# Reshaping a nanobody against a VRR-NUC domain-containing protein

A phenylalanine sits on a strand of the target, a VRR-NUC domain-containing protein from Gutmannvirinae, amid isoleucines and charged side chains. Our nanobody is modelled against this patch.

Target sequence: MHTENQIENYLKKQFEKIGAIVLKFTSPGTSGVPDRIIILPTGETIYVEVKKKGGLVAPLQQYWIDKLRKQGADAFIVWSYEDVDKLLDII

Starting nanobody: QVQLVESGGGSVQPGESLRLSCQASGRSIRFDSMAWYRQAPGKQRELVARISNKGDTNYGDSAWGRFTISRDNTRNTVYLQMTSLNVEDTAVYYCNGEGPDPNNLGLIEDYWGRGTQVTVSS

That phenylalanine, target F76, meets the binder's CDR1 and CDR3 loops, while CDR2 reaches the end of the target chain. Numbering is sequential along each chain, not by an antibody scheme. All structures and outcomes here are computed, not measured. Each round makes replacements in the incumbent, the best design so far.

## Round 1: S28P, R30N, F31Y, G106M

In CDR1, R30 forms salt bridges with target E44 and D74, and F31 lies against target D74, F76, I90 and I91. Binder S28 grazes target D74, and G106 in CDR3 grazes target D83 and K86.

Predicted affinity falls sharply, and the variant cannot be placed reliably. Losing the salt bridges may matter, but the replacements cannot be judged separately.

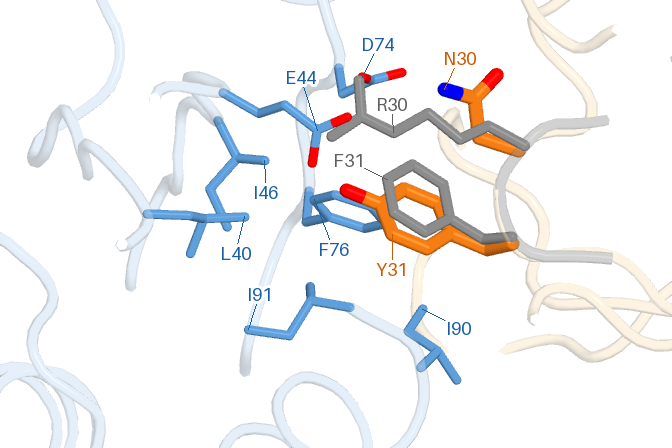
F31Y and R30N on the earlier pose, with old side chains gray, new ones orange and target residues, including E44, D74 and F76, blue. Dashes in these pictures mark polar contacts in a single prediction; the description keeps to bonds found in a majority of the models.

## Round 2: R30H, F31R, N103W, L105Q

The same CDR1 pair changes along with CDR3, where N103 hydrogen-bonds to target R69, touches target I77 and makes a backbone hydrogen bond with target W79. Binder L105 rests on the target helix at D83, K86 and L87.

The set is predicted to be very harmful. No dependable pose emerges; arginine at 31 may put charge into a largely nonpolar patch.

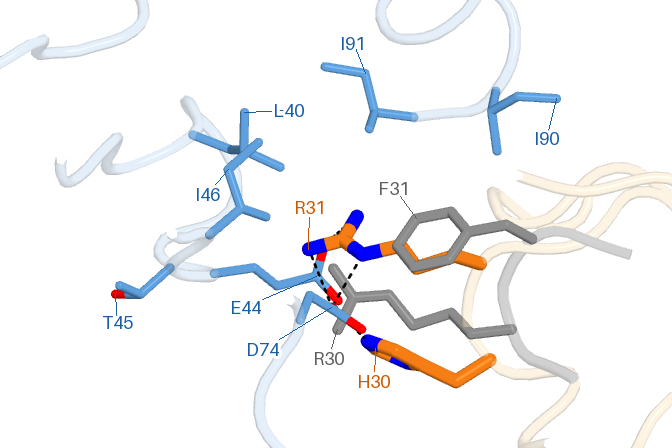
F31R and R30H near target E44, D74, I90 and I91.

## Round 3: F31I, P102Q, N103Y, L105N

Binder P102 touches target R69 and F76 and pairs backbone to backbone with target I77. It changes together with the binder's F31 ring, N103 hydrogen bond and L105 helix contact.

The result is computed to be strongly unfavorable. Without a trustworthy pose, lost nonpolar packing in both loops is only a possible cause.

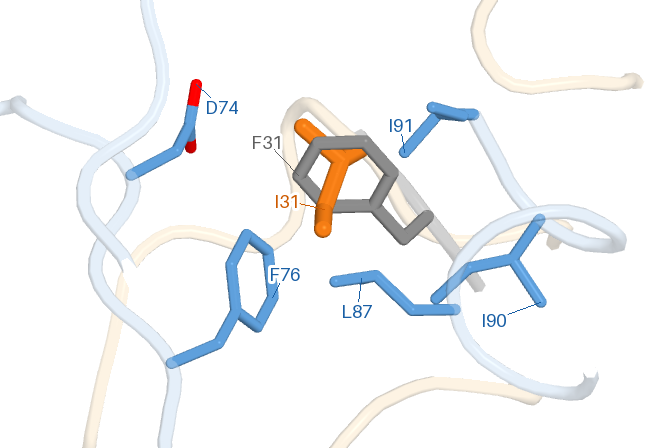
F31I beside target D74, F76, I90 and I91.

## Round 4: F31R, N103D, L105R, G106L

Charged residues replace binder F31, N103 and L105, which meet target F76, R69 and L87 respectively. The peripheral binder G106 gains a side chain.

Predicted affinity drops steeply, leaving no credible placement. Arginine is costly to remove from water, which plausibly makes it a poor substitute for either hydrophobic residue.

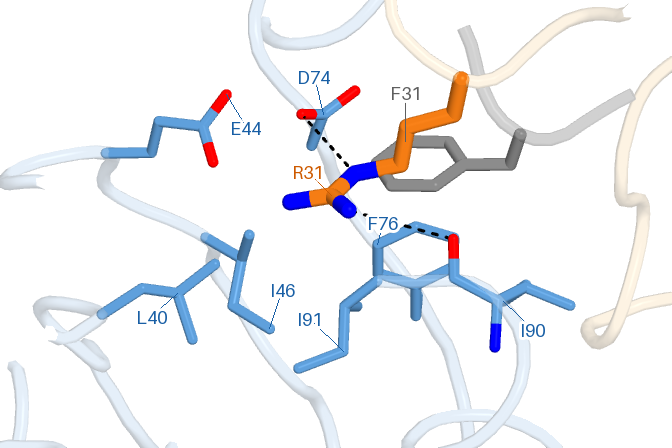
F31R among target E44, I46, D74 and F76.

## Round 5: P102F

The CDR3 proline against target R69 and F76 becomes phenylalanine.

This is predicted to be helpful, and the variant becomes the incumbent. Binder F102 loses target R69 but keeps the contact with F76 and the backbone bond to I77. An aromatic ring may fit its aromatic neighbor better.

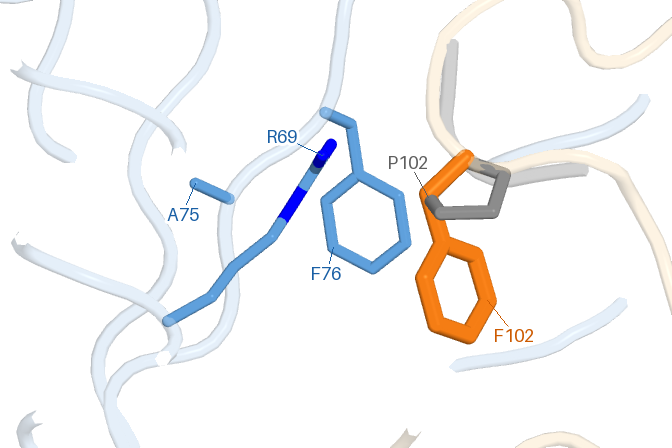
P102F with target R69, A75 and F76.

## Round 6: N58T, P100L

N58 in CDR2 has no lasting target contact, while P100 in CDR3 leans on target I90.

Predicted affinity rises, and both replacements are carried forward. Binder T58 stays off the target, and L100 still meets target I90. Leucine may cover that nonpolar residue better, though its effect is not isolated.

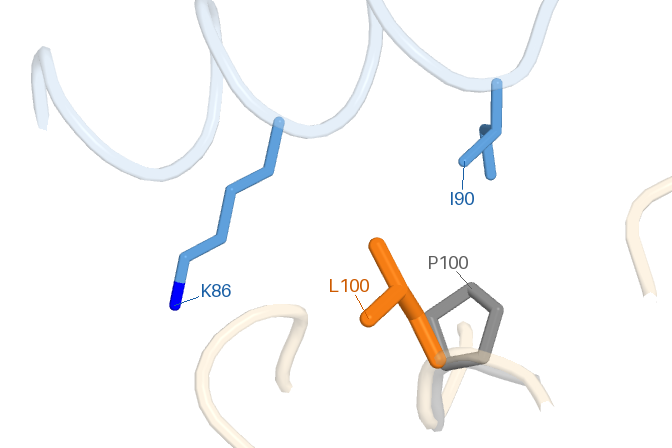
P100L next to target K86 and I90.

## Round 7: R30N, N53L, F102A, L105Y

N53 in CDR2 hydrogen-bonds to the backbone of target I90. It changes alongside the binder's salt-bridging R30, strand-facing F102 and helix-facing L105.

The combination is predicted to be very harmful. The nanobody adopts a different pose: its N30 has no steady partner, L53 meets target I90 and I91, A102 makes a backbone hydrogen bond with target Q62, and Y105 lies against target Q62 and I77. These contacts apparently cannot repay those lost.

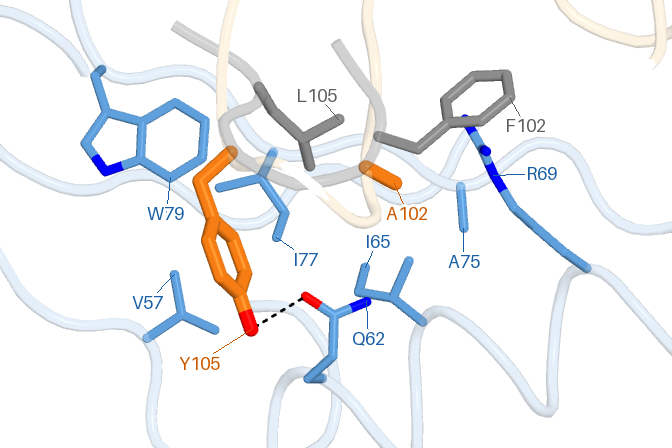
L105Y and F102A near target Q62 and I77, with the earlier binder overlaid on the variant's pose.

## Round 8: R30S, F31I, L100K, F102W

Binder R30 pairs with target E44 and D74, while binder F31, L100 and F102 together cover target F76 and I90.

Predicted affinity falls a long way, and the pose is uncertain. Removing salt bridges while reshaping the hydrophobic contacts probably disturbs too much.

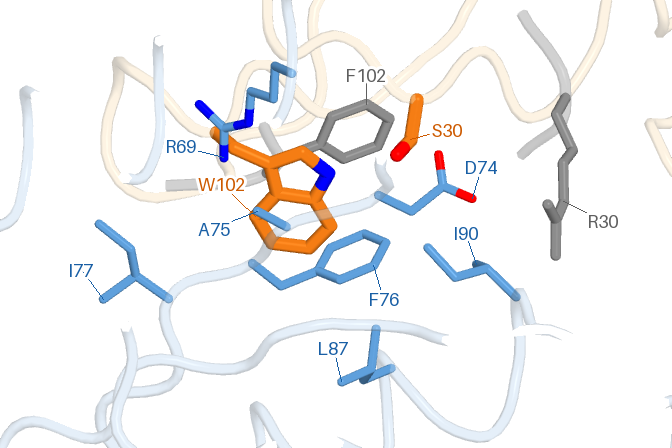
F102W and R30S on the earlier pose, near target R69, D74 and F76.

## Round 9: N103D

The binder asparagine that hydrogen-bonds to target R69 becomes aspartate, similar in shape but negative.

The replacement is predicted to be harmless, with no clear gain, so the incumbent stays. Binder D103 forms a salt bridge with target R69 and retains target I77 and W79. The cost of stripping water from the charges may offset their attraction.

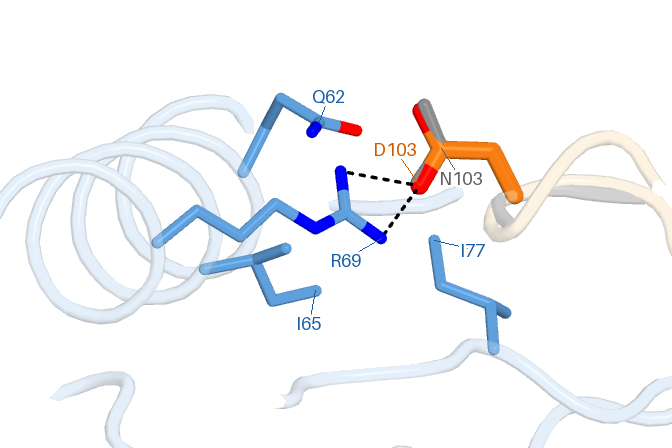
N103D with target Q62, I65, R69 and I77.

## Round 10: F31M, L100D, N103W, L105Q

Binder F31 and L100 share target I90, while binder N103 engages target R69 and L105 lines the target helix.

This set is computed to be highly unfavorable and yields no reliable complex. Polar replacements for both leucines, or a bulky ring at 103, could be responsible.

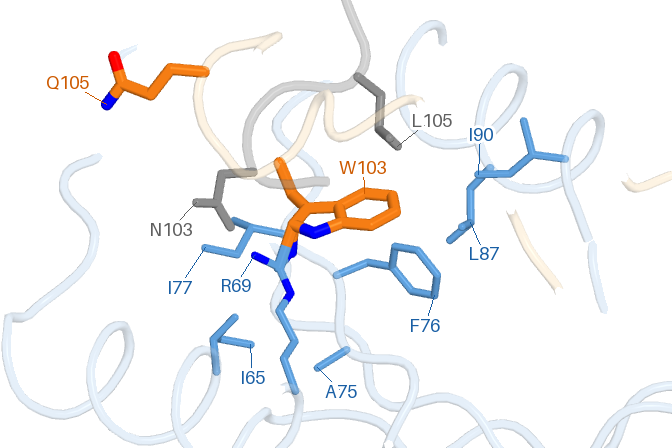
N103W and L105Q near target R69, I77 and L87.

## Round 11: R30N, F31L

Only CDR1 changes, at the arginine bridging target E44 and D74 and the ring against target F76, I90 and I91.

Predicted affinity plunges, with no convincing pose. Changes in CDR1 alone can therefore undo the modelled interface, whether through the lost charge, the lost ring or both.

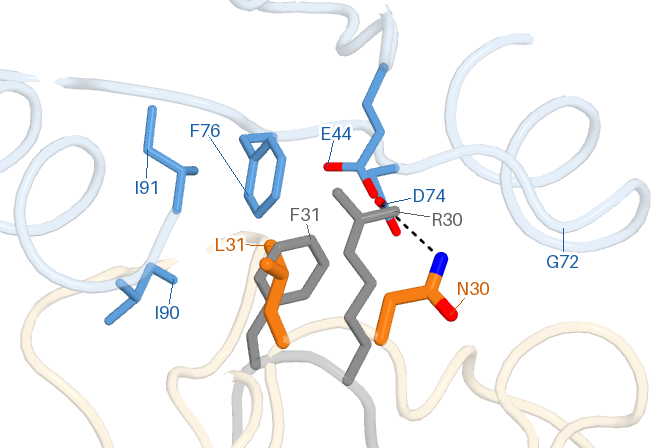
F31L and R30N beside target E44, D74 and F76.

## Round 12: L100P, F102P, N103D, G106S

In CDR3, prolines return in place of L100, on target I90, and F102, on target F76. Binder N103 bonds to target R69, and G106 skims the target helix.

The set is predicted to be harmful. The prolines resume their original contacts, D103 bridges to target R69, and S106 stays marginal. Since N103D alone is neutral, undoing the earlier replacements is a likely cause.

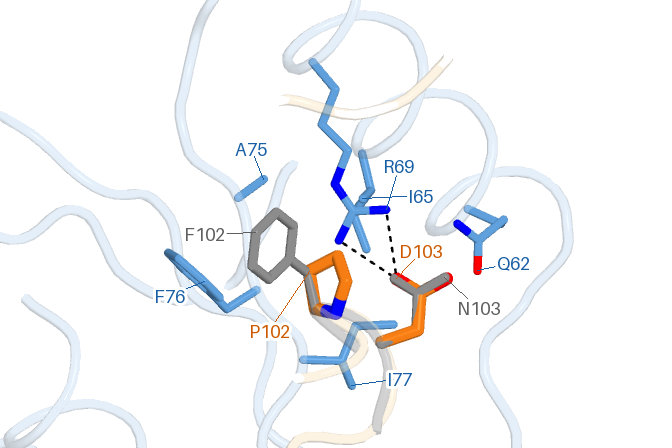
N103D and F102P with target R69, F76 and I77.

## Round 13: R30N, K54T, F102Y, L105Y

K54 in CDR2 hydrogen-bonds to the backbone of target I91. Binder R30, F102 and L105 meet the target's acidic pair, F76 and helix respectively.

Predicted affinity falls heavily, and no pose is well supported. The shorter side chains at 30 and 54 may fail to reach their partners, though the tyrosines could also contribute.

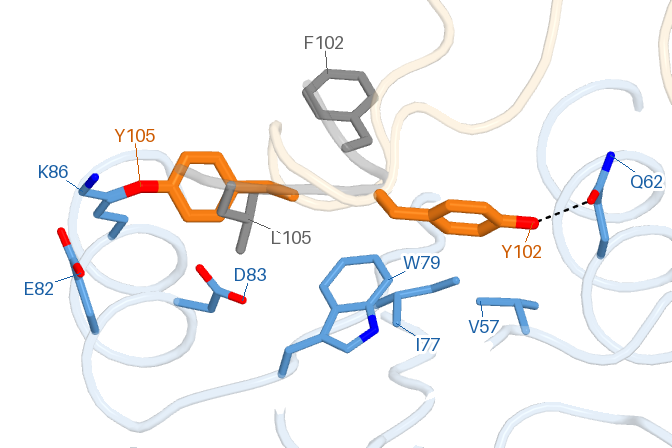
L105Y and F102Y near target Q62, I77, W79 and D83.

## Round 14: F102P, N103T

Binder F102 rests against target F76, and its neighbor N103 hydrogen-bonds to target R69.

The pair is computed to be strongly unfavorable. Binder P102 touches target R69 again, but T103 lacks the bond to it, and L105 slips off target L87. New contacts from binder S28 to target D74 and binder F31 to target I46 do not compensate. Threonine may be too short to reach the arginine, adding to any cost of removing F102.

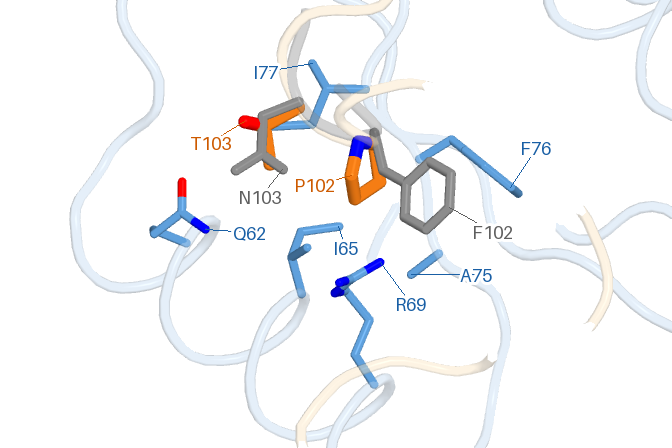
N103T and F102P beside target R69, F76 and I77.

## Round 15: K54L

Leucine replaces the CDR2 lysine bonded to the backbone of target I91.

Predicted affinity falls. Binder L54 makes no steady contact, and its side chain cannot donate a hydrogen bond. Because this replacement comes alone, it gives good reason to think the lysine's bond contributes.

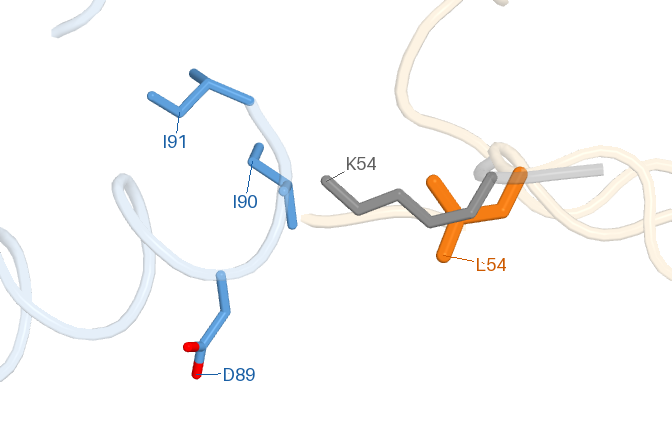
K54L with target D89, I90 and I91.

## Round 16: L100F, F102L, L105I, G106Y

Binder L100 and F102 cover target I90 and F76. Binder L105 sits on the target helix, which G106 only brushes.

The set is predicted to be very harmful. Yet positions 100, 102 and 105 keep their partners, and Y106 now presses against target D83 and K86. The contacts do not explain the loss.

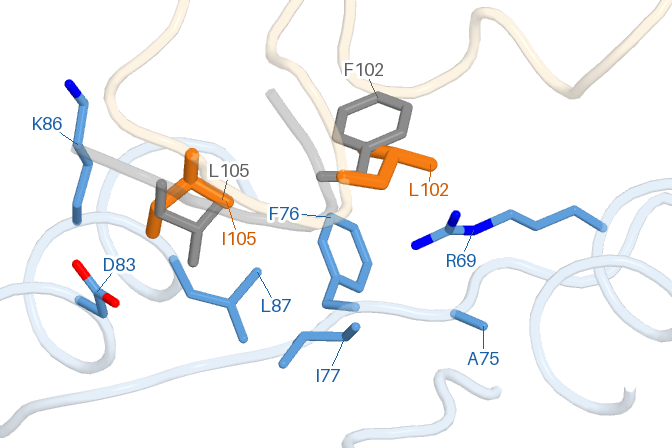
L105I and F102L near target F76, D83, K86 and L87.

## Round 17: N53H, L100P

Both binder residues engage target I90: N53 bonds to its backbone and L100 lies against it.

The pair is computed to be unfavorable. Binder H53 loses the hydrogen bond and only skims target D89 and I90, while P100 scarcely reaches I90. A looser hold on this helix end is the likely cause.

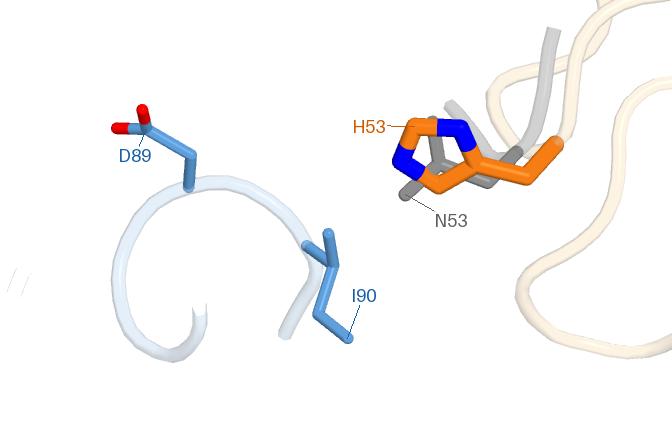
N53H beside target D89 and I90.

## Round 18: F31Y, F102P, N103D, D110T

Binder F31 and F102 both contact target F76, and N103 bonds to target R69. D110 in CDR3 has no lasting target contact.

Predicted affinity rises, and all four replacements enter the incumbent. Binder Y31 keeps the old ring's contacts, adds target I46 and hydrogen-bonds to target E44. Target R69 gains a backbone hydrogen bond with binder P102, a salt bridge with D103 and contact with binder R27. Binder S28 bonds to target D74, while T110 stays off the target.

Tyrosine plausibly suits a nonpolar patch with an acidic rim, although nothing isolates its effect. Its presence in round 1 shows how much accompanying replacements can matter.

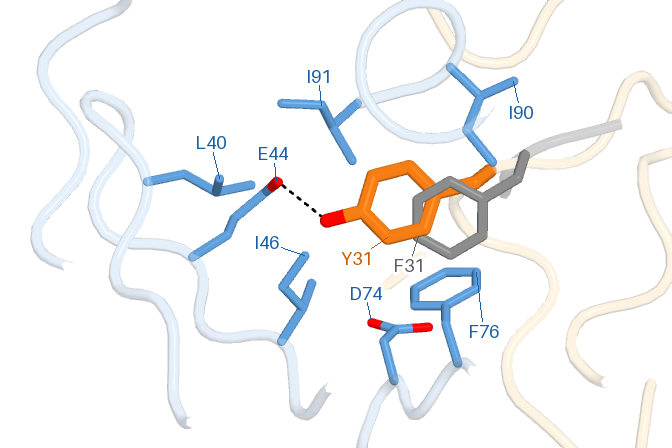
F31Y among target E44, I46, D74, F76, I90 and I91.

## Round 19: L100R, D103I

In this incumbent, binder L100 touches target K86 and I90, and D103 bridges to target R69.

Predicted affinity falls sharply. Binder R100 leaves target I90 and puts positive charge near target K86, while I103 loses the salt bridge. In CDR1, Y31 switches its hydrogen bond from target E44 to D74, and R27 and S28 lose their new contacts. Repulsion and lost charge pairing probably both contribute.

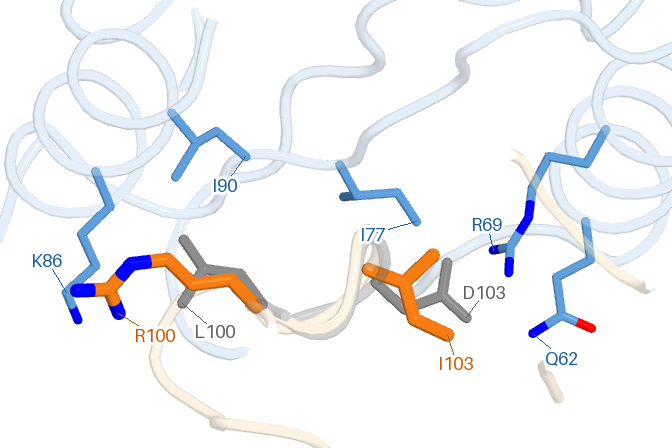
D103I and L100R with target R69, I77, K86 and I90.

## The resulting design

The best design comes from round 18 and carries F31Y, N58T, P100L, N103D and D110T, with position 102 back to proline. Its predicted affinity is far above that of the start, and its interface is modelled with confidence.

Final nanobody: QVQLVESGGGSVQPGESLRLSCQASGRSIRYDSMAWYRQAPGKQRELVARISNKGDTTYGDSAWGRFTISRDNTRNTVYLQMTSLNVEDTAVYYCNGEGLDPDNLGLIETYWGRGTQVTVSS

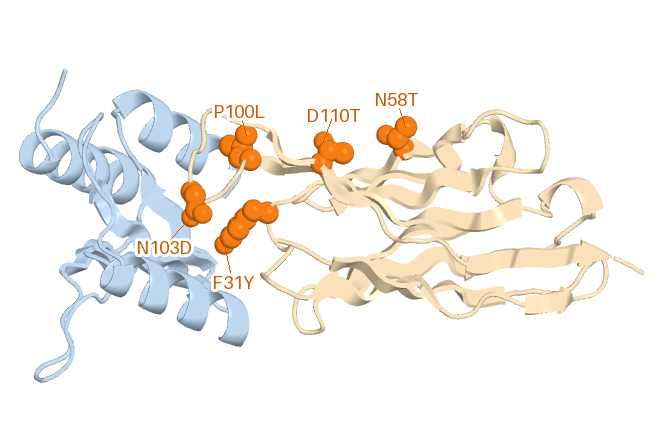
The whole complex, target pale blue and binder pale orange, with side chains that differ from the start as orange spheres.

## What this target wants from a binder

In CDR1, the predictions favor arginine at 30 against target E44 and D74, and an aromatic ring at 31 over target F76, I90 and I91. Tyrosine there can also bond to target E44. In CDR2, they favor the hydrogen-bond donors N53 and K54, facing the backbone at the target's chain end.

In CDR3, they favor leucine at 100 on target I90 and leucine at 105 along the target helix. Position 102 can pair with the backbone of target I77 as either phenylalanine or proline: phenylalanine is favored as a lone replacement, but the best combination has proline. At 103, asparagine or aspartate supplies a polar partner for target R69.

The predictions argue against leucine at 54, positive charge at 100 beside target K86, and side chains at 103 that cannot bond to target R69. Every variant that replaces binder R30 or L105, or removes the ring at 31, also fares much worse. Apart from K54L, these warnings come from combined replacements, so each position's share remains an inference.